# Fitting a minibinder to a Bartonella putative prophage protein

The starting design is a 76-residue minibinder that sets three helices against a largely hydrophobic face of its target, a putative prophage protein from Bartonella.

Target sequence: MGHKVLKILDEKATKEELSTMFQLLSGALKHQSTADAKATAAAYLLSLDGISHWALKTATRDIMRGKAEGLSRTFMPSAPELYAYCDKLERDIRGCVEYVFKALEKPEAVS

Starting binder: SVEDYSPEEKRRIKFELFKQLFRDIIGLLRGEPPGEITEEEEREIERFIEERISQAEDVSIEDLEEKLEIVRRRLS

The predicted pose of the binder on its target:
Amino acid sequence: MGHKVLKILDEKATKEELSTMFQLLSGALKHQSTADAKATAAAYLLSLDGISHWALKTATRDIMRGKAEGLSRTFMPSAPELYAYCDKLERDIRGCVEYVFKALEKPEAVS
Amino acid sequence: SVEDYSPEEKRRIKFELFKQLFRDIIGLLRGEPPGEITEEEEREIERFIEERISQAEDVSIEDLEEKLEIVRRRLS
């Protein structure tokens, strides 16, 4: 049971998913910069590498609905801002999952 | 209030809180709106907790409620 839940958080976003997210957000929000589109997309792929599929999907939905606290409702978040938002989502939920598992899997008999 | 419950009542409350936590965490991680867990999954969760709940005697109900609030904040 518990390992199945943690597996969901360990499933990383694919390059395709990151590209899809970039396309969706870029079409829905204004950009603060006119930087080259290839370079901008590369920055997002680099910055978000290792983020879970769940965190990416959740953040994208929050942003598209204007419900992402701390992020602009008008401008596309920068790659670092998006990473920080995704990272916080993962840390909060992982902390809850790990607490629940630890509470049910008591300390080792050795101690 | 929680202080007035017998040890058996506290265990039942914890059992339900753990079950709600697992249900809500799984629903949240699937993303959308919180998916209904299948009956098979619900039974699997209940067995997992039942086998281990005696090990959670020191876990406070307040701490479990706090974690549930964190999860539910994401659901709304």

The binder's helix 1 runs from target Trp54 and Ile93 to Val100 and Leu104. Helix 2 meets target Met1, Leu104 and Lys106, while helix 3 lies along target Leu89, Cys96 and Tyr99. All structures and binding effects here are computed, not measured.

Each candidate mutates the incumbent, the best binder so far, and is compared with it.

## Helix 1 and the surface around Ile93

Is p.Leu28Phe + p.Leu29Ile neutral for binding? Binder Leu28 rests on target Trp54 and Ile93, with a backbone hydrogen bond to Trp54. Neighboring Leu29 covers target Val5, Ile8, Leu9 and Trp54.

Yes, it is predicted to be neutral, and the incumbent stays. Phe28 loses the hydrogen bond but spreads onto target Val5, Ile8 and Leu9, while Ile29 shifts toward Lys4. The larger ring may cover what isoleucine vacates.

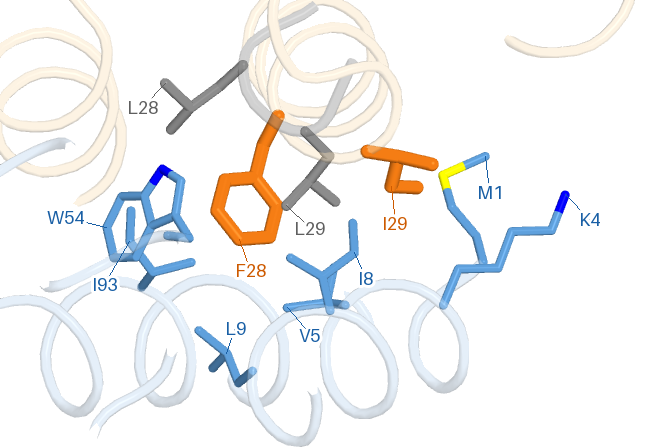
Mutations p.Leu28Phe + p.Leu29Ile near target Ile8, Trp54 and Ile93, with the old binder overlaid on the new pose; in close-ups, old side chains are gray, new ones orange and target residues blue. Here and below, any dashes link polar atoms that lie close in one sampled model; the discussion ignores those that don't recur across predictions.

Where does p.Ile25Asp + p.Ile53Met land relative to the incumbent? Binder Ile25 sits against target Val97, and Ile53, in helix 2, grazes Leu104.

Below it, by prediction. Asp25 lies against target Ile93 and Val97, Met53 finds no steady partner, and binder Lys67 and Ile70 leave target Cys96. Placing a carboxylate among hydrocarbon side chains is a likely cost, though neither mutation is tried alone.

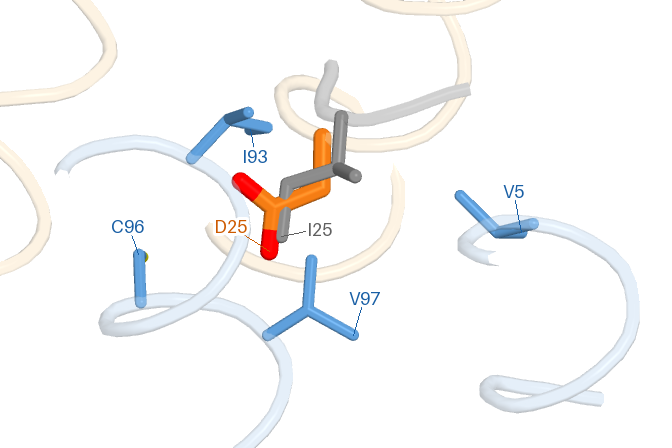
Mutation p.Ile25Asp beside target Ile93, Cys96 and Val97.

## Helix 3 along Leu89 and Tyr99

Does p.Lys67Ser + p.Arg74Gln enhance binding? Binder Lys67 lies across target Cys96 and Tyr99, while Arg74 forms a salt bridge with Asp62 and leans on Leu89.

No, predicted binding is diminished. Both replacements only brush the target, and the salt bridge disappears. Serine may be too short to replace lysine's hydrocarbon stem, but this pair cannot apportion the loss.

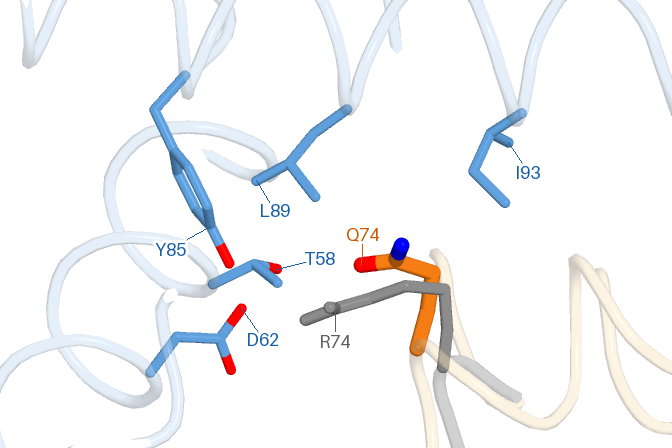
Mutation p.Arg74Gln near target Asp62, Leu89 and Ile93.

Does p.Leu64Ser leave binding better or worse? Binder Leu64 has only glancing contact with target Tyr99.

Neither; modelled binding looks about equal. Ser64 settles against target Tyr99 and hydrogen-bonds to it through both backbone and side chain. Such bonds may merely replace ones made with water.

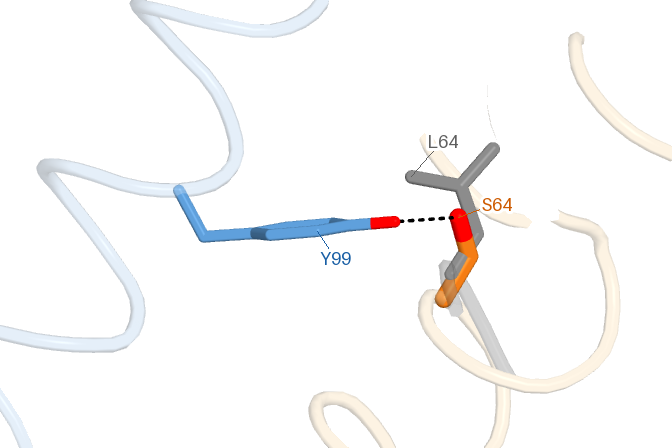
Mutation p.Leu64Ser beside target Tyr99.

## Helix 2 and the patch from Met1 to Leu104

Would the binder do better or worse after p.Ile45Phe + p.Arg52Asp? Its Ile45 skims target Met1, and Arg52 rests on Leu104.

Neither, it is expected to be similar. Phe45 reaches target Met1, Val100, Phe101 and Leu104, but binder Phe22 loses Val100 and Leu104, and Asp52 hardly reaches Leu104. The new ring seems to take over surface already covered.

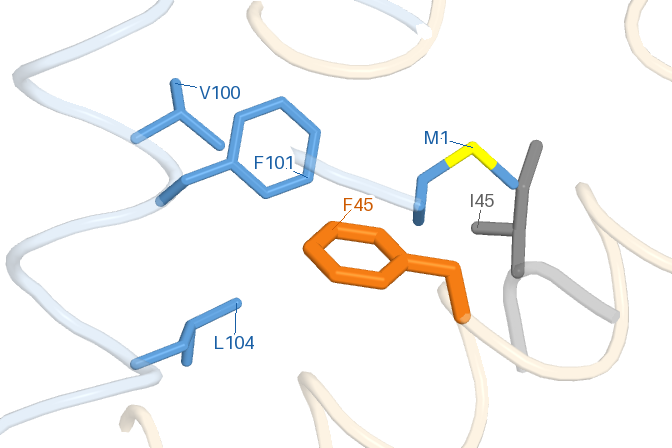
Mutation p.Ile45Phe among target Met1, Val100, Phe101 and Leu104.

Is p.Phe22Met + p.Phe48Leu a neutral change? Binder Phe22, in helix 1, contacts target Met1, Val100, Phe101 and Leu104, and Phe48 shares Met1 and Leu104.

No, it is predicted to be beneficial, and both mutations enter the incumbent. The smaller residues release target Met1 but keep their other partners. Binder Ile25 gains target Cys96, and binder Glu32 forms a salt bridge with Arg61. Replacing two rigid rings may let the helices seat more comfortably, although neither mutation can claim the credit alone.

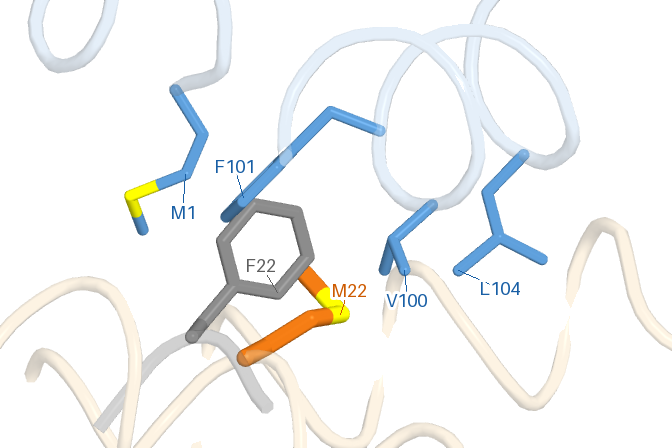
Mutation p.Phe22Met facing target Met1, Val100, Phe101 and Leu104.

Where does p.Glu44Asp stand against the new incumbent? Binder Glu44 leans on target Met1.

On par, as modelled. Asp44 keeps the charge but, being shorter, has no lasting target contact. That touch on Met1 apparently contributes little.

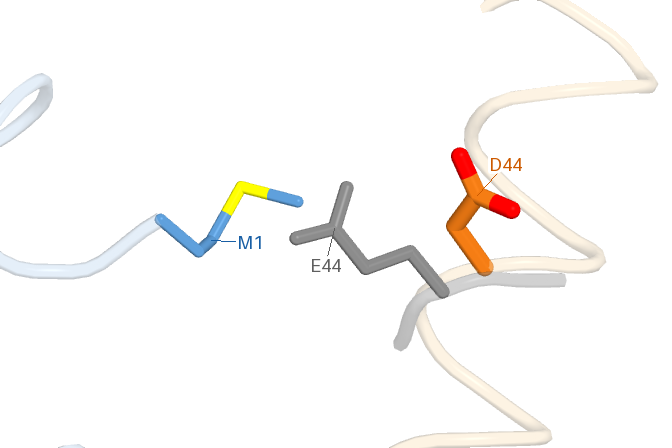
Mutation p.Glu44Asp near target Met1.

Is binding enhanced by p.Glu41Asp? Binder Glu41, in helix 2, has no regular partner on the target.

Yes, predicted binding is enhanced, and Asp41 is carried forward. It only grazes target Met1. Elsewhere, binder Arg30 gains target Ile8 and binder Leu48 gains Phe101, while the salt bridge from binder Glu32 is lost. Asp41's own contacts do not explain the gain, which may come from a shift in how the binder sits.

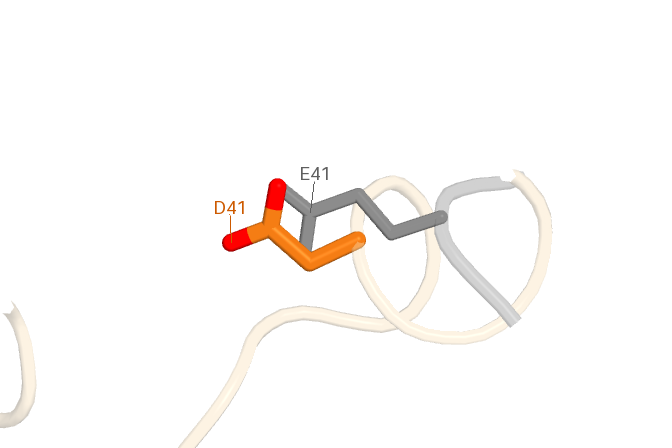
Mutation p.Glu41Asp, with no target residue close enough to draw.

Does p.Leu48Ile + p.Ser60Leu leave the binder better or worse off? Its Leu48 now meets target Phe101 and Glu105, and the loop residue Ser60 skims Tyr99.

Neither; computed binding is about equal. Ile48 switches to target Met1, Leu60 stays at the fringe of Tyr99, and binder Val59 and Asp63 lose their links to that tyrosine. This edge seems to tolerate rearrangement.

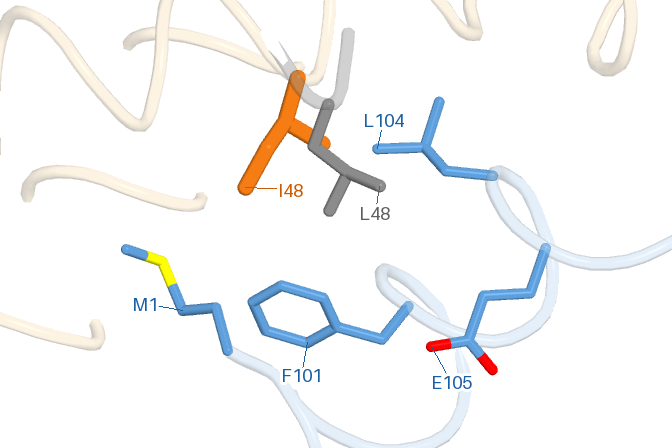
Mutation p.Leu48Ile near target Met1, Phe101, Leu104 and Glu105.

Would binding be better or worse after p.Ile45Val + p.Leu64Met? Binder Ile45 now rests on target Met1, while Leu64 still brushes Tyr99.

It is expected to be similar. Both replacements make only faint contact. Binder Glu44 gains a salt bridge to target Lys4, and binder Asp63 loses its hydrogen bond to Tyr99. With the earlier substitutions, this suggests that positions 45 and 64 are permissive.

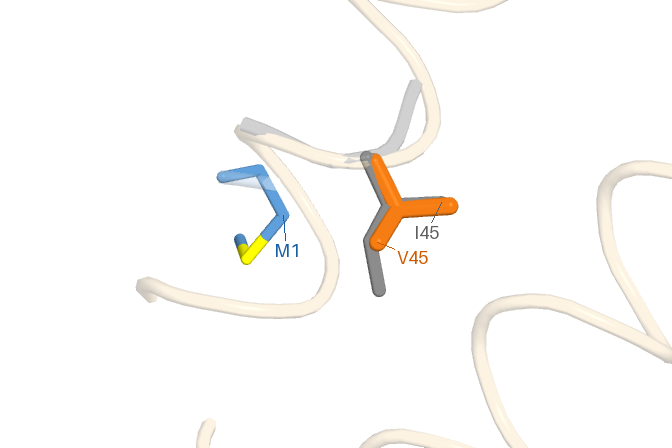
Mutation p.Ile45Val near target Met1.

## Helix 1 and the loop that follows

Is p.Ile26Lys + p.Pro34Glu neutral for binding? Binder Ile26 touches target Met1, and Pro34, in the loop, sits against Arg61.

No, it is predicted to be detrimental. Lys26 has no stable contact, Glu34 ends up beside target Glu11, and binder Leu29 loses target Leu9 and Ile93. Repulsion between the glutamates, a looser loop without proline and lost hydrophobic contact could all contribute.

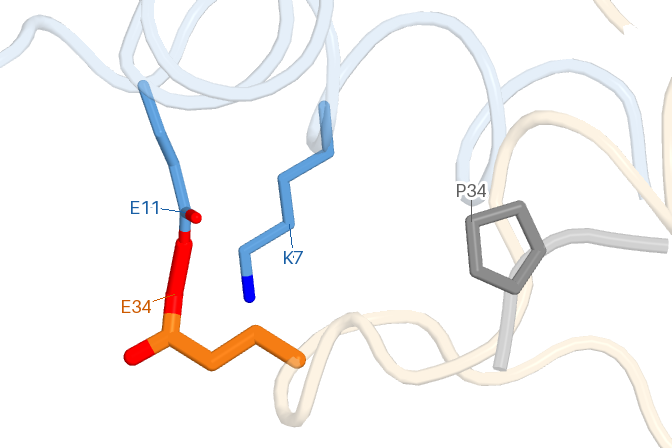
Mutation p.Pro34Glu near target Lys7 and Glu11, with the old binder overlaid on the new pose.

## The Asp62 and Lys106 edges

Where does p.Arg74Leu land relative to the incumbent? Binder Arg74 has a salt bridge to target Asp62, a hydrogen bond to Tyr85 and contact with Leu89.

On par, by prediction. Leu74 gives these up for target Ile93, which binder Ile25 also reaches. Hydrophobic contact can apparently substitute for the polar links, so the salt bridge looks dispensable.

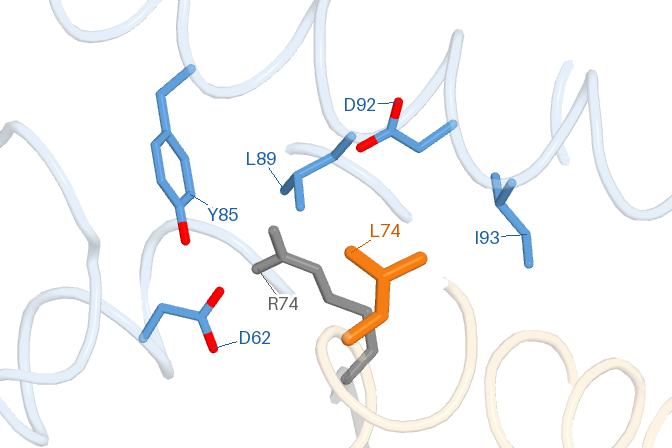
Mutation p.Arg74Leu near target Asp62, Tyr85, Leu89 and Ile93.

Does p.Phe18Tyr + p.Arg74Met enhance binding? Binder Phe18, in helix 1, covers target Val100, Ala103 and Leu104, and Arg74 still engages Asp62, Tyr85 and Leu89.

No, predicted binding is essentially unaltered. Tyr18 hydrogen-bonds to the backbone of target Val100 but loses Ala103. Met74 nestles against target Trp54, Leu89 and Ile93. Both look like even exchanges, though opposing effects could be cancelling.

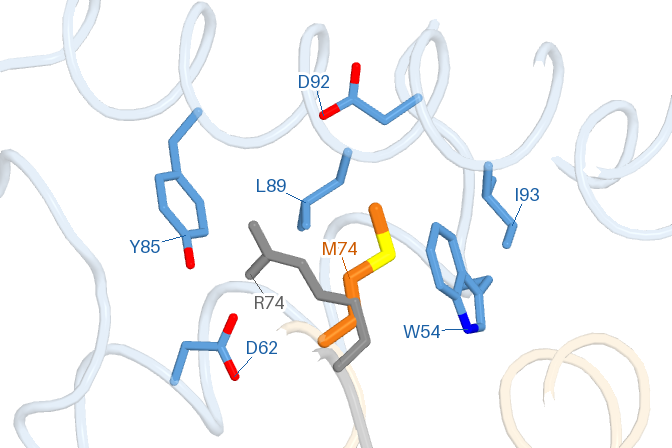
Mutation p.Arg74Met near target Trp54, Asp62, Leu89 and Ile93.

Does p.Gln55Phe + p.Arg74Gln leave binding better or worse? Binder Gln55, in helix 2, now only skims target Ala103, Leu104, Lys106 and Glu108, while Arg74 holds its polar links to Asp62 and Tyr85.

Better, as modelled, and both mutations join the incumbent. Phe55 lies along target Leu104, Glu105, Lys106 and Pro107, and Gln74 retains only Leu89. A flat ring can cover proline and the hydrocarbon stems of charged residues, making Phe55 a plausible contributor, though it is never tried alone. Gln74's presence here also hints that Ser67 was the liability in their earlier pairing.

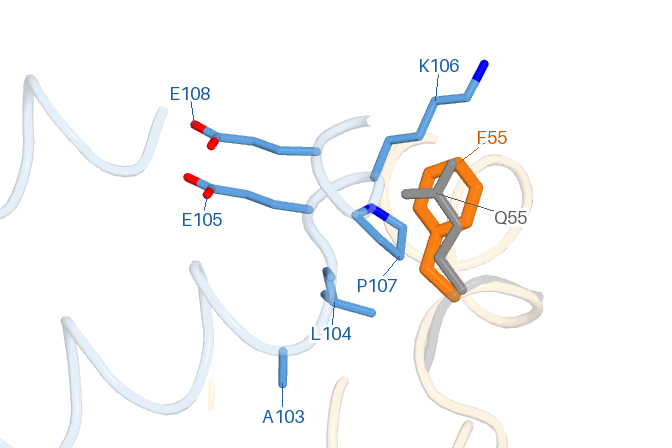
Mutation p.Gln55Phe along target Leu104, Glu105, Lys106 and Pro107.

## The Trp54 side of the interface

Would the binder do better or worse after p.Leu29Met + p.Pro34Tyr? Its Leu29 contacts target Leu9, Trp54 and Ile93, and Pro34 rests on Arg61.

Worse, the prediction suggests. Met29 adds target Val5 and Ile8, but binder Arg30 loses Ile8 and Tyr34 has no steady partner. Both candidates that replace Pro34 fall behind, perhaps because proline shapes the loop, though each carries another mutation.

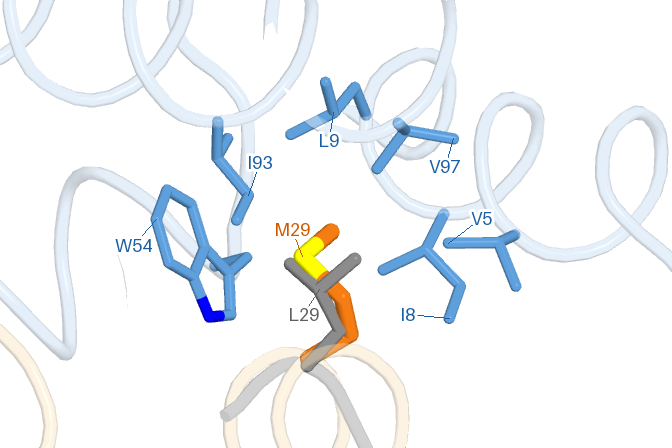
Mutation p.Leu29Met among target Val5, Ile8, Leu9, Trp54 and Ile93.

Is p.Leu28Tyr a neutral change? Binder Leu28 still sits on target Trp54 and Ile93, with its backbone hydrogen bond to Trp54.

No, it is predicted to be detrimental. Tyr28 keeps that bond but trades target Ile93 for Thr58, and binder Leu29, Ile70 and Gln74 each lose a partner. Phenylalanine, tolerated here alongside Ile29, kept Ile93, so the trouble may be accommodating the hydroxyl more than the ring.

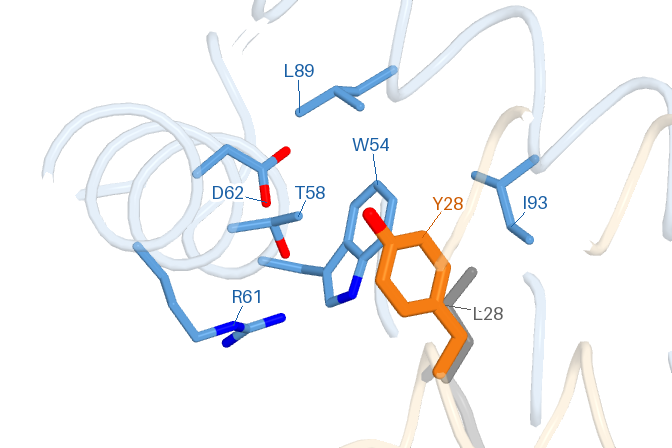
Mutation p.Leu28Tyr near target Trp54, Thr58 and Ile93.

Where does p.Leu29Met + p.Val71Ile stand against the incumbent? Binder Leu29 spans target Leu9, Trp54 and Ile93, while Val71, in helix 3, touches Cys96.

Below it, as computed. Met29 gains target Val5 and Ile8 but loses Ile93. Ile71 keeps Cys96, while binder Ile25 loses it and Arg30 again leaves Ile8. Two setbacks with different partners suggest, without proving, that the longer methionine unsettles its neighbors.

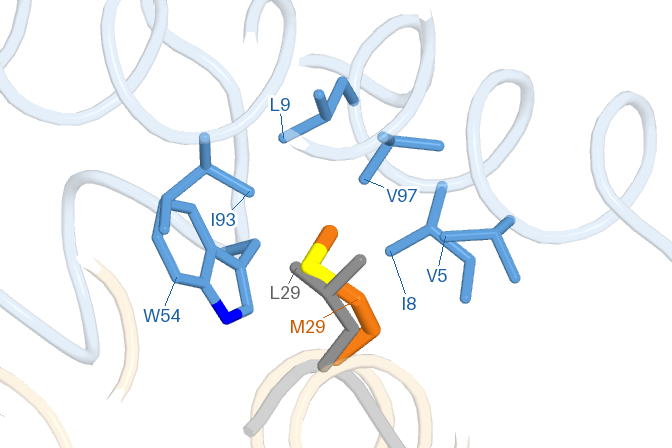
Mutation p.Leu29Met near target Ile8, Leu9, Trp54 and Ile93.

## The Lys106 loop and Tyr99

Is binding enhanced by p.Phe55Leu + p.Lys67Leu? Binder Phe55 covers target Leu104 through Pro107, and Lys67 lies over Cys96 and Tyr99.

No, predicted binding is diminished. Leu55 keeps only target Glu105 and Lys106, while Leu67 retains lysine's partners. Farther off, binder Leu28 loses its packing against target Trp54 and Ile93. Reduced coverage of the loop is a plausible cause, but the loss of lysine may also matter.

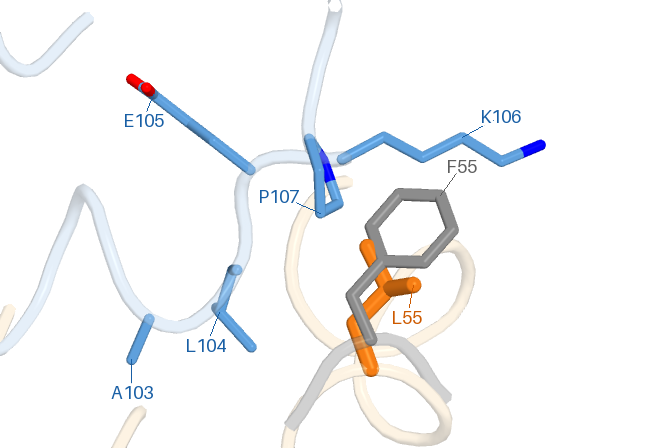
Mutation p.Phe55Leu beside target Leu104, Glu105, Lys106 and Pro107.

## The resulting binder

The best design carries p.Phe22Met + p.Glu41Asp + p.Phe48Leu + p.Gln55Phe + p.Arg74Gln. It is predicted to bind far better than the starting design, and its interface is modelled with confidence.

Final binder: SVEDYSPEEKRRIKFELFKQLMRDIIGLLRGEPPGEITEEDEREIERLIEERISFAEDVSIEDLEEKLEIVRRQLS

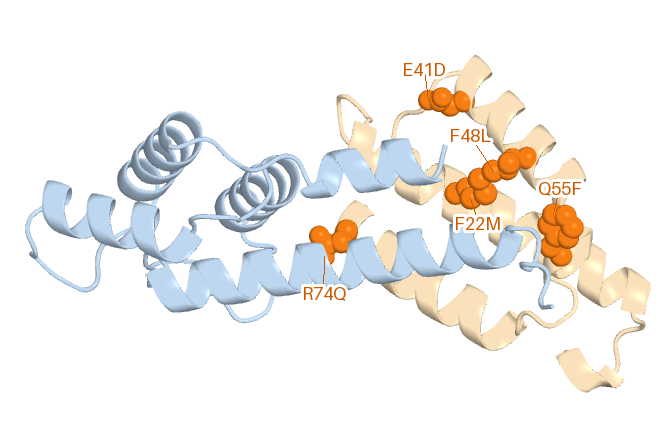
The final complex, with the target pale blue, the binder pale orange and the side chains that differ from the start as orange spheres.

## What this target wants from a binder

The predictions favor a hydrophobic helix 1 at the center. Binder Phe18, Leu21 and Met22 cover the target patch around Val100, Ile25 meets Cys96 and Val97, and Leu28 and Leu29 hold Trp54 and Ile93. Methionine at 22 with leucine at 48 is preferred to a pair of phenylalanines.

Around that center, they favor an aromatic ring at binder position 55 against target Leu104 to Pro107, lysine at 67 across target Cys96 and Tyr99, proline at 34 and, for unclear reasons, aspartate at 41. Binder positions 44, 45, 64 and 74 appear tolerant, and 74 needs no positive charge.

The clearest thing to avoid is tyrosine at binder position 28. Evidence from paired mutations also argues against charges at 25 and 26, methionine at 29, and replacing Pro34 or Lys67. Added hydrogen bonds or salt bridges at the edges bring no dependable predicted gain, so the fit of the hydrophobic center comes first.